User: The target is a primase-like DNA-binding domain-containing protein from Bacillota, and the binder is a nanobody, numbered sequentially.

Target sequence: MTLPDSVKTATEAYKRDSDKIALFFEDALEESPNSEVRTSEVYARYQRWCSANGCYSENARNFKQALTAIARVERKRPRSGGGMTTMLIGYKLTEEEFLLI

Starting nanobody: QVQLVETGGGLVQPGGSLKLSCAASGSISSIDEMGWYRQAPGKQRELVATMVLNRPSISEDSVKGRFTISRDNAKNTVYLQMNSLKPEDTAVYYCNAADLLEDDLDYWGQGTQVTVSS

A model of the two together, with the target as the first chain:
């Protein structure tokens, strides 16, 4: 668990964003001890999820705080290959339904 | 844009210590991670330590217990304290800064030479 932020002030906007992000995590993330996923990929999924639910994703700061609160985040070379990037450890994204027209 | 300036490198005898500094300036509100990499001659660049939202992580087993990463938020500076230095720690040390969520926002310093030699 990270150290507490220096000061957090509860507001209606912050609370709504936190609730929305928690719903997204429940919907899109699955705990999997041997898994890892790019944080950029999780955020891109969140942006699509927000768009599909008619809401905004402008609160990247809140998303970053929420993401690092649920899991360890490491800058490493992914097991799937590629260059150094930031990985969420111990989680995987659930399968996403794509809209086909 | 973000600029990174490394300082603190130099020549030191085995067993000695150095403290590297990396100061960030510019559009630093987009920076969530800062870290230290090193590259020895003829080898690939390797991750040494990172600081993600003020949480440190040491990646190399060979430096665990000898190196410590820390941050001064007021100065937007991360430090690498290197103790008990060995000749195999000889490398150019690079500072890296990145956005937690954007793969394309990845910044590098010019590097600072650390040489450990008797």

Advisor: All structures here are computed rather than measured, and each change in binding reflects how a prediction model rates that variant's interface.

User: What happens with D32S in CDR1 and L100G in CDR3?

Advisor: The modelled interface deteriorates sharply. In the parent, D32 forms a salt bridge with target K64, while L100 rests against target K64 and T86 and hydrogen-bonds to T39 through its backbone. Serine removes the charge and glycine the nonpolar bulk. Either could matter, but the variant cannot be placed reliably, so its contacts are unknown.

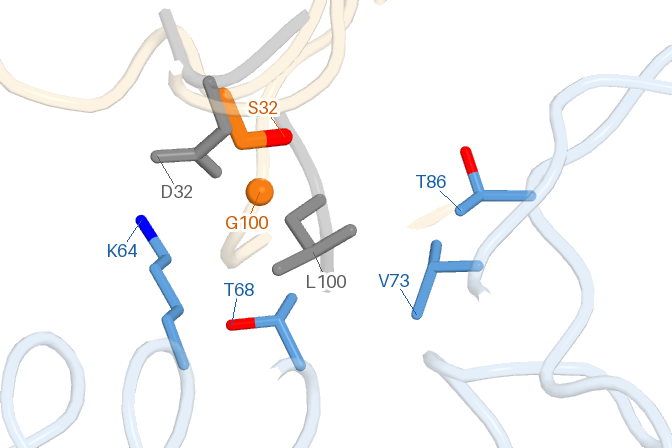
L100G and D32S laid onto the parent's pose near target K64 and T86, with old side chains gray, new ones orange and target residues blue. Each close-up shows one of several predicted models, with close polar atoms joined by dashes; the discussion ignores those that don't recur across predictions.

User: And T50R in CDR2 with L100N?

Advisor: Again the modelled interface deteriorates greatly, and the pose is uncertain. T50 has no consistent target contact in the parent. A long, charged arginine may not fit there, or polar asparagine may be a poor replacement for leucine against target K64 and T86.

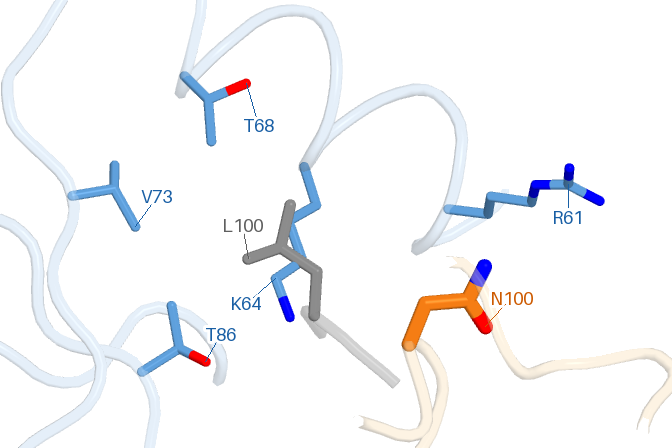
L100N with target K64, T68, V73 and T86.

User: How about E33Q in CDR1 and L101S in CDR3?

Advisor: The modelled interface deteriorates. L101 lies against target T39, Y43, F63 and K64, whereas serine hydrogen-bonds to R61 in a shifted pose. Q33 gives up glutamate's hydrogen bond to target T86, and binder D32 loses its salt bridge. Binder D99 gains one with target R61, but that apparently does not compensate.

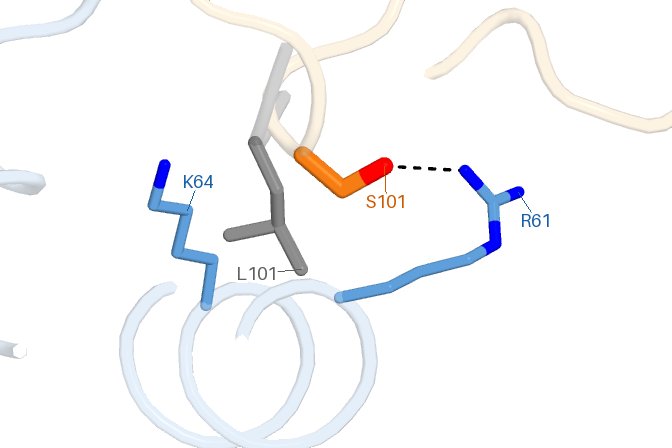
L101S near target R61 and K64, with the parent laid onto the new pose.

User: What do D32Y and, in CDR3, D103N do?

Advisor: They bring a large deterioration in the modelled interface, with no dependable pose. Tyrosine cannot keep D32's salt bridge to target K64, and asparagine changes the group that hydrogen-bonds to target S40 and T85. Both remove a negative charge, and their effects cannot be separated.

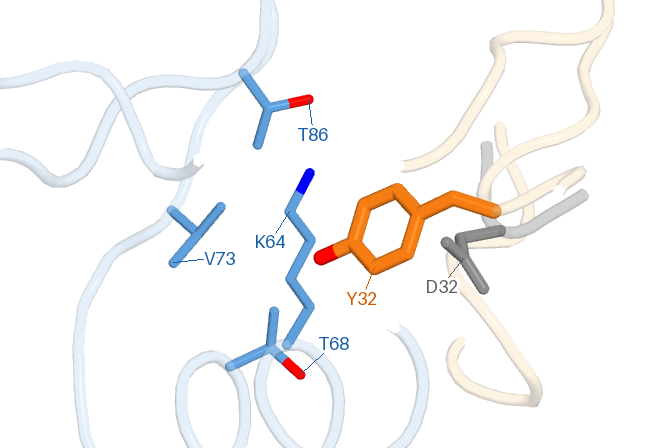
D32Y with target K64, T68, V73 and T86.

User: Suppose R55I in CDR2 is combined with D99T in CDR3?

Advisor: The modelled interface deteriorates severely, and the nanobody's position is unclear. R55 has no stable contact in this parent, while D99 makes another salt bridge to target K64. Losing that charge is the likelier cause, though it is unproven.

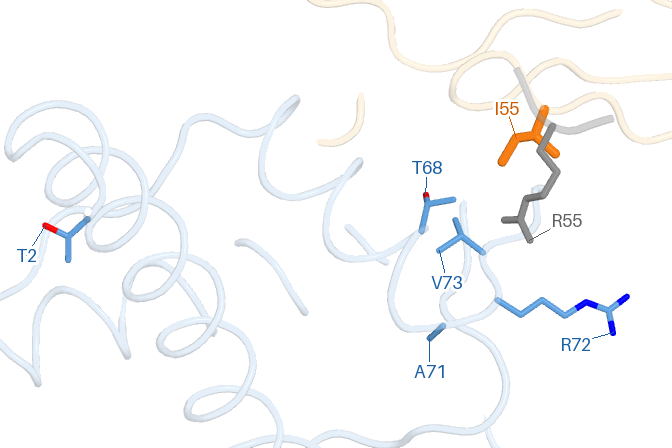
R55I with target T68, A71, R72 and V73.

User: What about A98Q and D103H, both in CDR3?

Advisor: The modelled interface deteriorates, and the pose is again in doubt. A98 only grazes target R75, so glutamine adds bulk there, while histidine may disturb D103's hydrogen bonds to target S40 and T85.

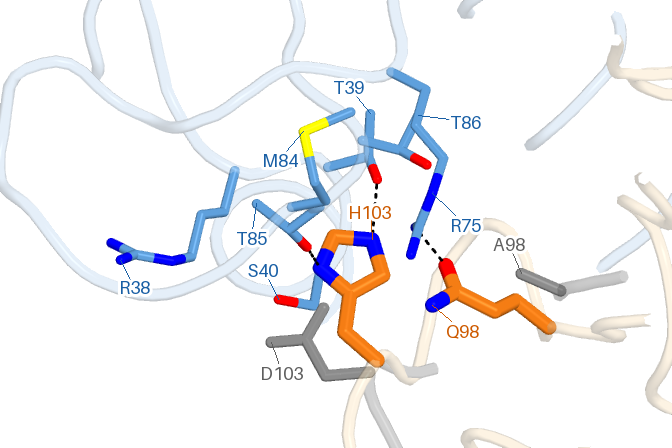
D103H and A98Q with target S40, R75, T85 and T86.

User: And E33I by itself?

Advisor: The modelled interface improves, and this variant becomes the parent. Glutamate's hydrogen bond to target T86 gives way to isoleucine resting against R75. Binder A98 also settles against that arginine, and I58 meets target E74. Arginine has a nonpolar stem below its charged tip, which may explain why a hydrophobic neighbour suits it.

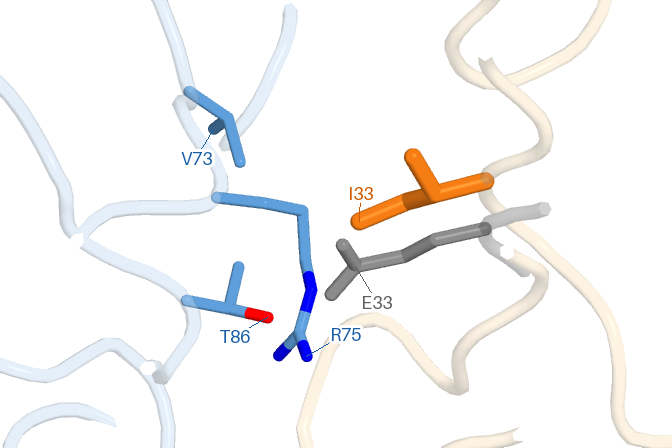
E33I with target V73, R75 and T86.

User: How does that parent respond to R55Q with L101W?

Advisor: Its modelled interface deteriorates steeply. Q55 hydrogen-bonds to target T68, as R55 does in this parent, and W101 touches the same T39, Y43, F63 and K64 as leucine. Elsewhere, binder L100 loses target T68 and V73, while binder D103 gains a salt bridge to R38. Tryptophan may crowd the site, but the contacts do not explain so large a drop.

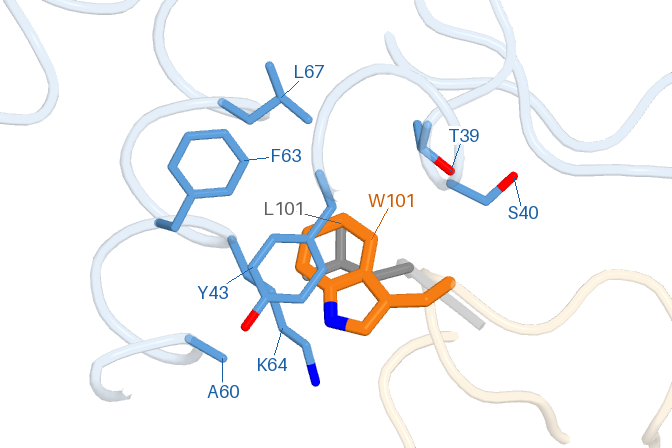
L101W with target T39, Y43, F63 and K64.

User: What follows from D32H plus L53W in CDR2?

Advisor: A large deterioration of the modelled interface, with no trustworthy pose. Histidine lacks the negative charge that pairs D32 with target K64. L53 lies along the target helix at K64, Q65 and T68, where tryptophan could be too bulky.

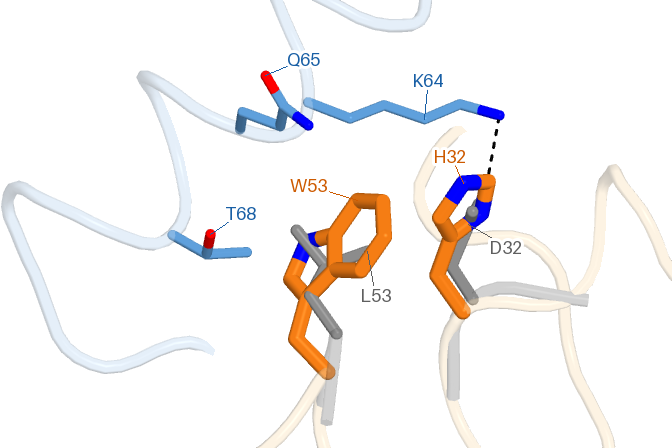
L53W and D32H with target K64, Q65 and T68.

User: And A98W alone?

Advisor: The modelled interface deteriorates. Tryptophan keeps alanine's contact with target R75 and adds T86, but binder I33 loses R75, framework Y37 loses target M84, and I58 loses target E74. The large ring seems to gain its contact at its neighbours' expense.

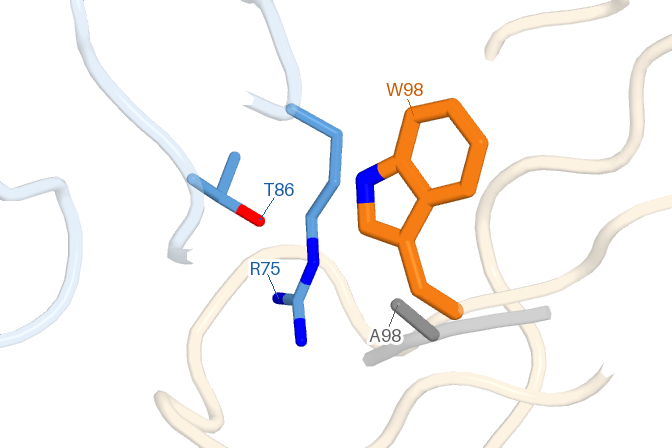
A98W with target R75 and T86.

User: Does I58L in CDR2 change anything?

Advisor: The modelled interface is essentially unchanged, so the parent stays. Isoleucine touches target E74, whereas leucine only brushes R72, which suggests that the E74 contact contributes little.

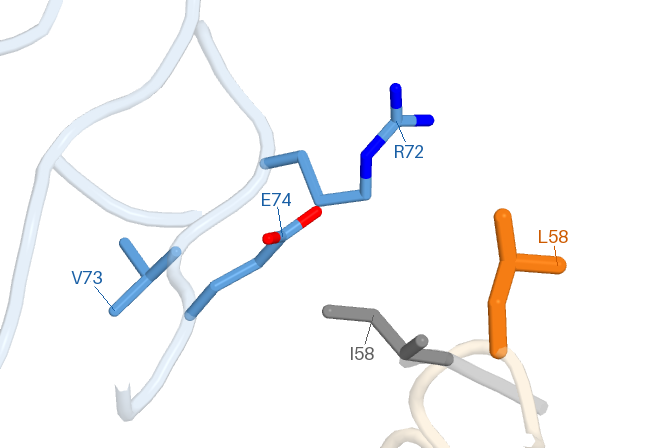
I58L with target R72, V73 and E74.

User: What about V52I and S57K, both in CDR2?

Advisor: The modelled interface improves, and both substitutions are carried forward. Valine and serine hardly reach the target. The longer I52 sits against the target strand at V73 and E74, and K57 forms a salt bridge with E74. Binder L47 and T50 also meet target R75, although R55, I58 and A98 lose contacts. Better shape and charge matching are both plausible, and neither substitution is tested alone.

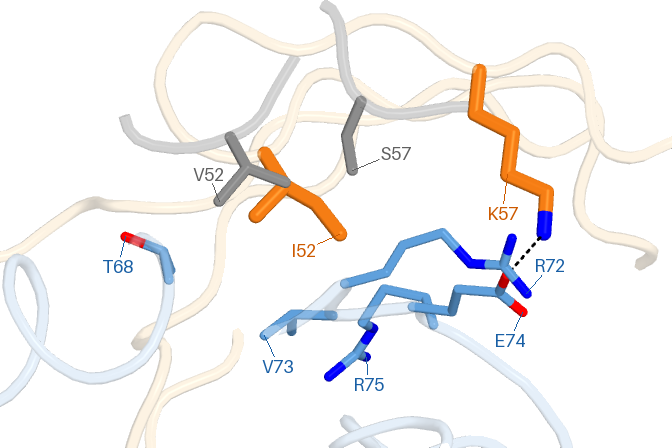
V52I and S57K with target V73, E74 and R75.

User: And L100M with E102D, in CDR3?

Advisor: With this pair the modelled interface improves, giving a new parent. M100 keeps leucine's backbone hydrogen bond to target T39 and its contact with K64, and adds T86 and a backbone-to-backbone hydrogen bond with S40. D102 just skims target S40, where glutamate has no lasting contact. Binder S30 gains a backbone hydrogen bond to target K64, and L101 reaches A60. Flexible methionine may help the loop settle, but the aspartate could also contribute.

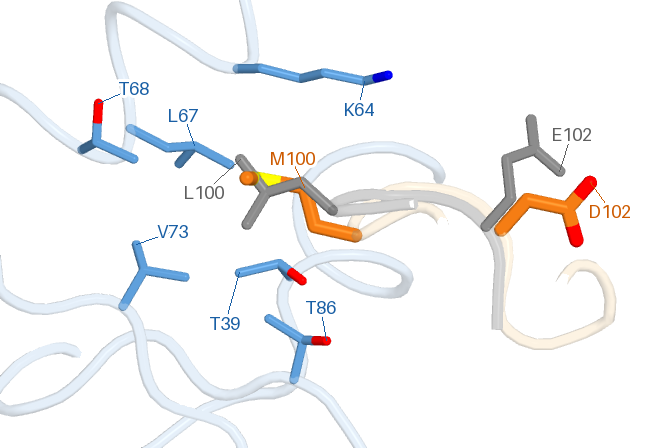
L100M and E102D with target T39, K64, T68 and T86.

User: What does R55T do?

Advisor: It leaves the modelled interface about the same and is not kept. In this parent R55 leans on target T68 and hydrogen-bonds to its backbone. Threonine loses both interactions, so they appear dispensable.

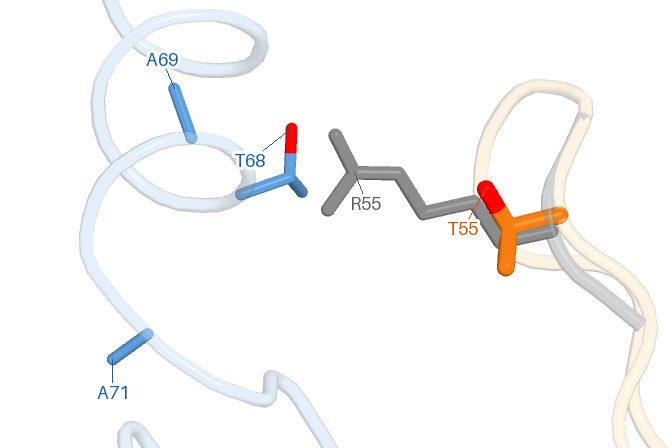
R55T with target T68, A69 and A71.

User: How about I28T in CDR1 with L105A in CDR3?

Advisor: The modelled interface holds level, and the parent is retained. Neither position engages the target consistently before or after, which probably explains the tolerance.

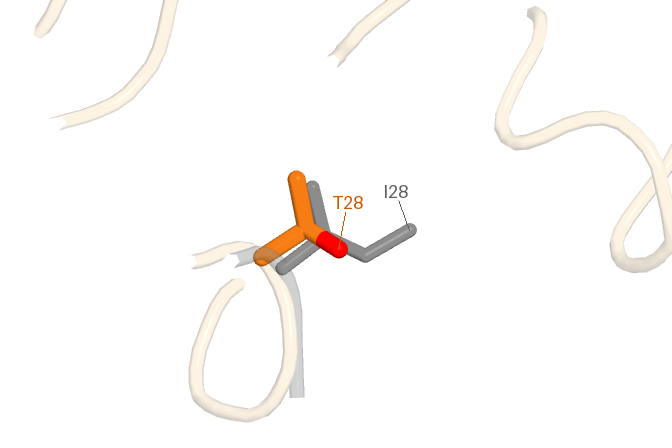
I28T, with no target residue close enough to be drawn.

User: And I52P?

Advisor: The modelled interface deteriorates sharply. Proline touches target T68 and V73 in place of V73 and E74. Binder S30 loses its hydrogen bond, I33 loses target T86 and L47 loses R75, although Y37 and N96 gain hydrogen bonds to R75. Proline restricts the backbone and lacks an amide hydrogen, so it may distort CDR2.

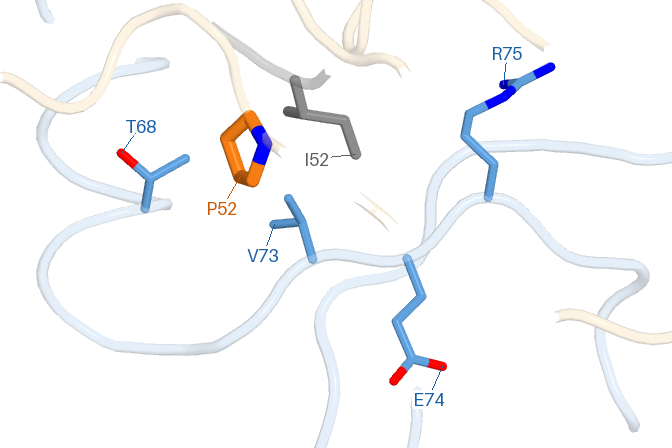
I52P with target T68, V73, E74 and R75.

User: What happens with L101G?

Advisor: The modelled interface deteriorates. Leucine fills a largely hydrophobic patch formed by target Y43, A60, F63 and K64, which glycine scarcely reaches, and binder S30 loses its hydrogen bond. This single substitution suggests that the leucine side chain matters, though glycine may also loosen the loop.

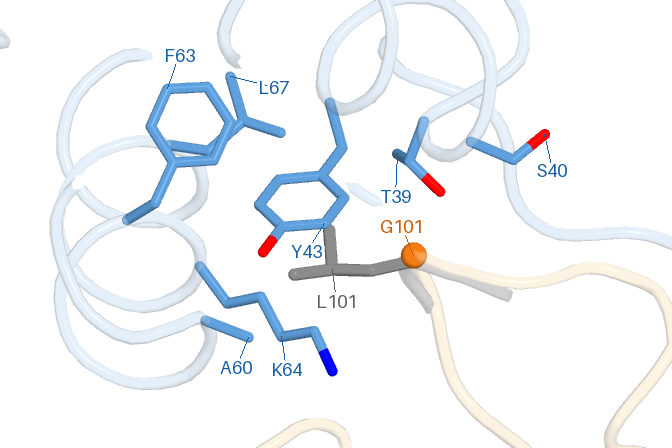
L101G with target Y43, A60, F63 and K64.

User: Which design comes out best, and what does this target want?

Advisor: The best carries E33I, V52I, S57K, L100M and E102D. Its modelled interface is far better than the starting one and is predicted with confidence.

Final sequence: QVQLVETGGGLVQPGGSLKLSCAASGSISSIDIMGWYRQAPGKQRELVATMILNRPKISEDSVKGRFTISRDNAKNTVYLQMNSLKPEDTAVYYCNAADMLDDDLDYWGQGTQVTVSS

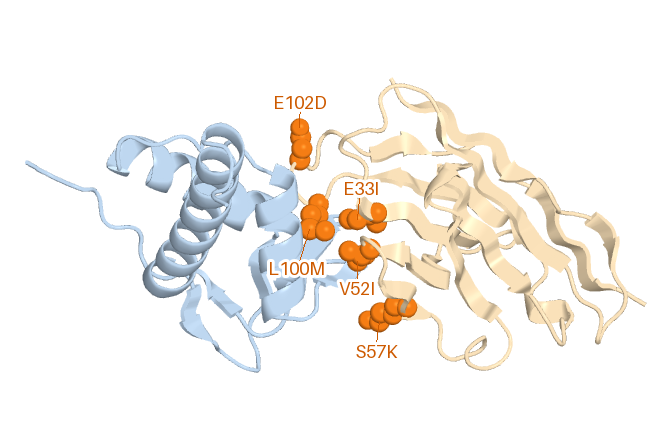
The final complex, with the target pale blue, the binder pale orange and side chains that differ from the start as orange spheres.

The predictions favor medium-sized hydrophobic side chains on the binder: isoleucine at 33 against target R75 and T86, isoleucine at 52 against V73 and E74, methionine at 100 against K64 and T86, and leucine at 101 by Y43 and F63.

Around these, they favor complementary charges: binder D32 and D99 for target K64, D106 for R75, and K57 for E74, with binder D103 hydrogen-bonding to S40 and T85. Every variant replacing D32, D99 or D103 fares worse, though always with a second substitution, and D106 is untested.

Binder positions 28, 55, 58 and 105 tolerate at least some change. The predictions argue against proline at 52, tryptophan at 98 and glycine at 101 and, less certainly because the evidence comes from pairs, against tryptophan at 53 or 101 and small or polar residues at 100.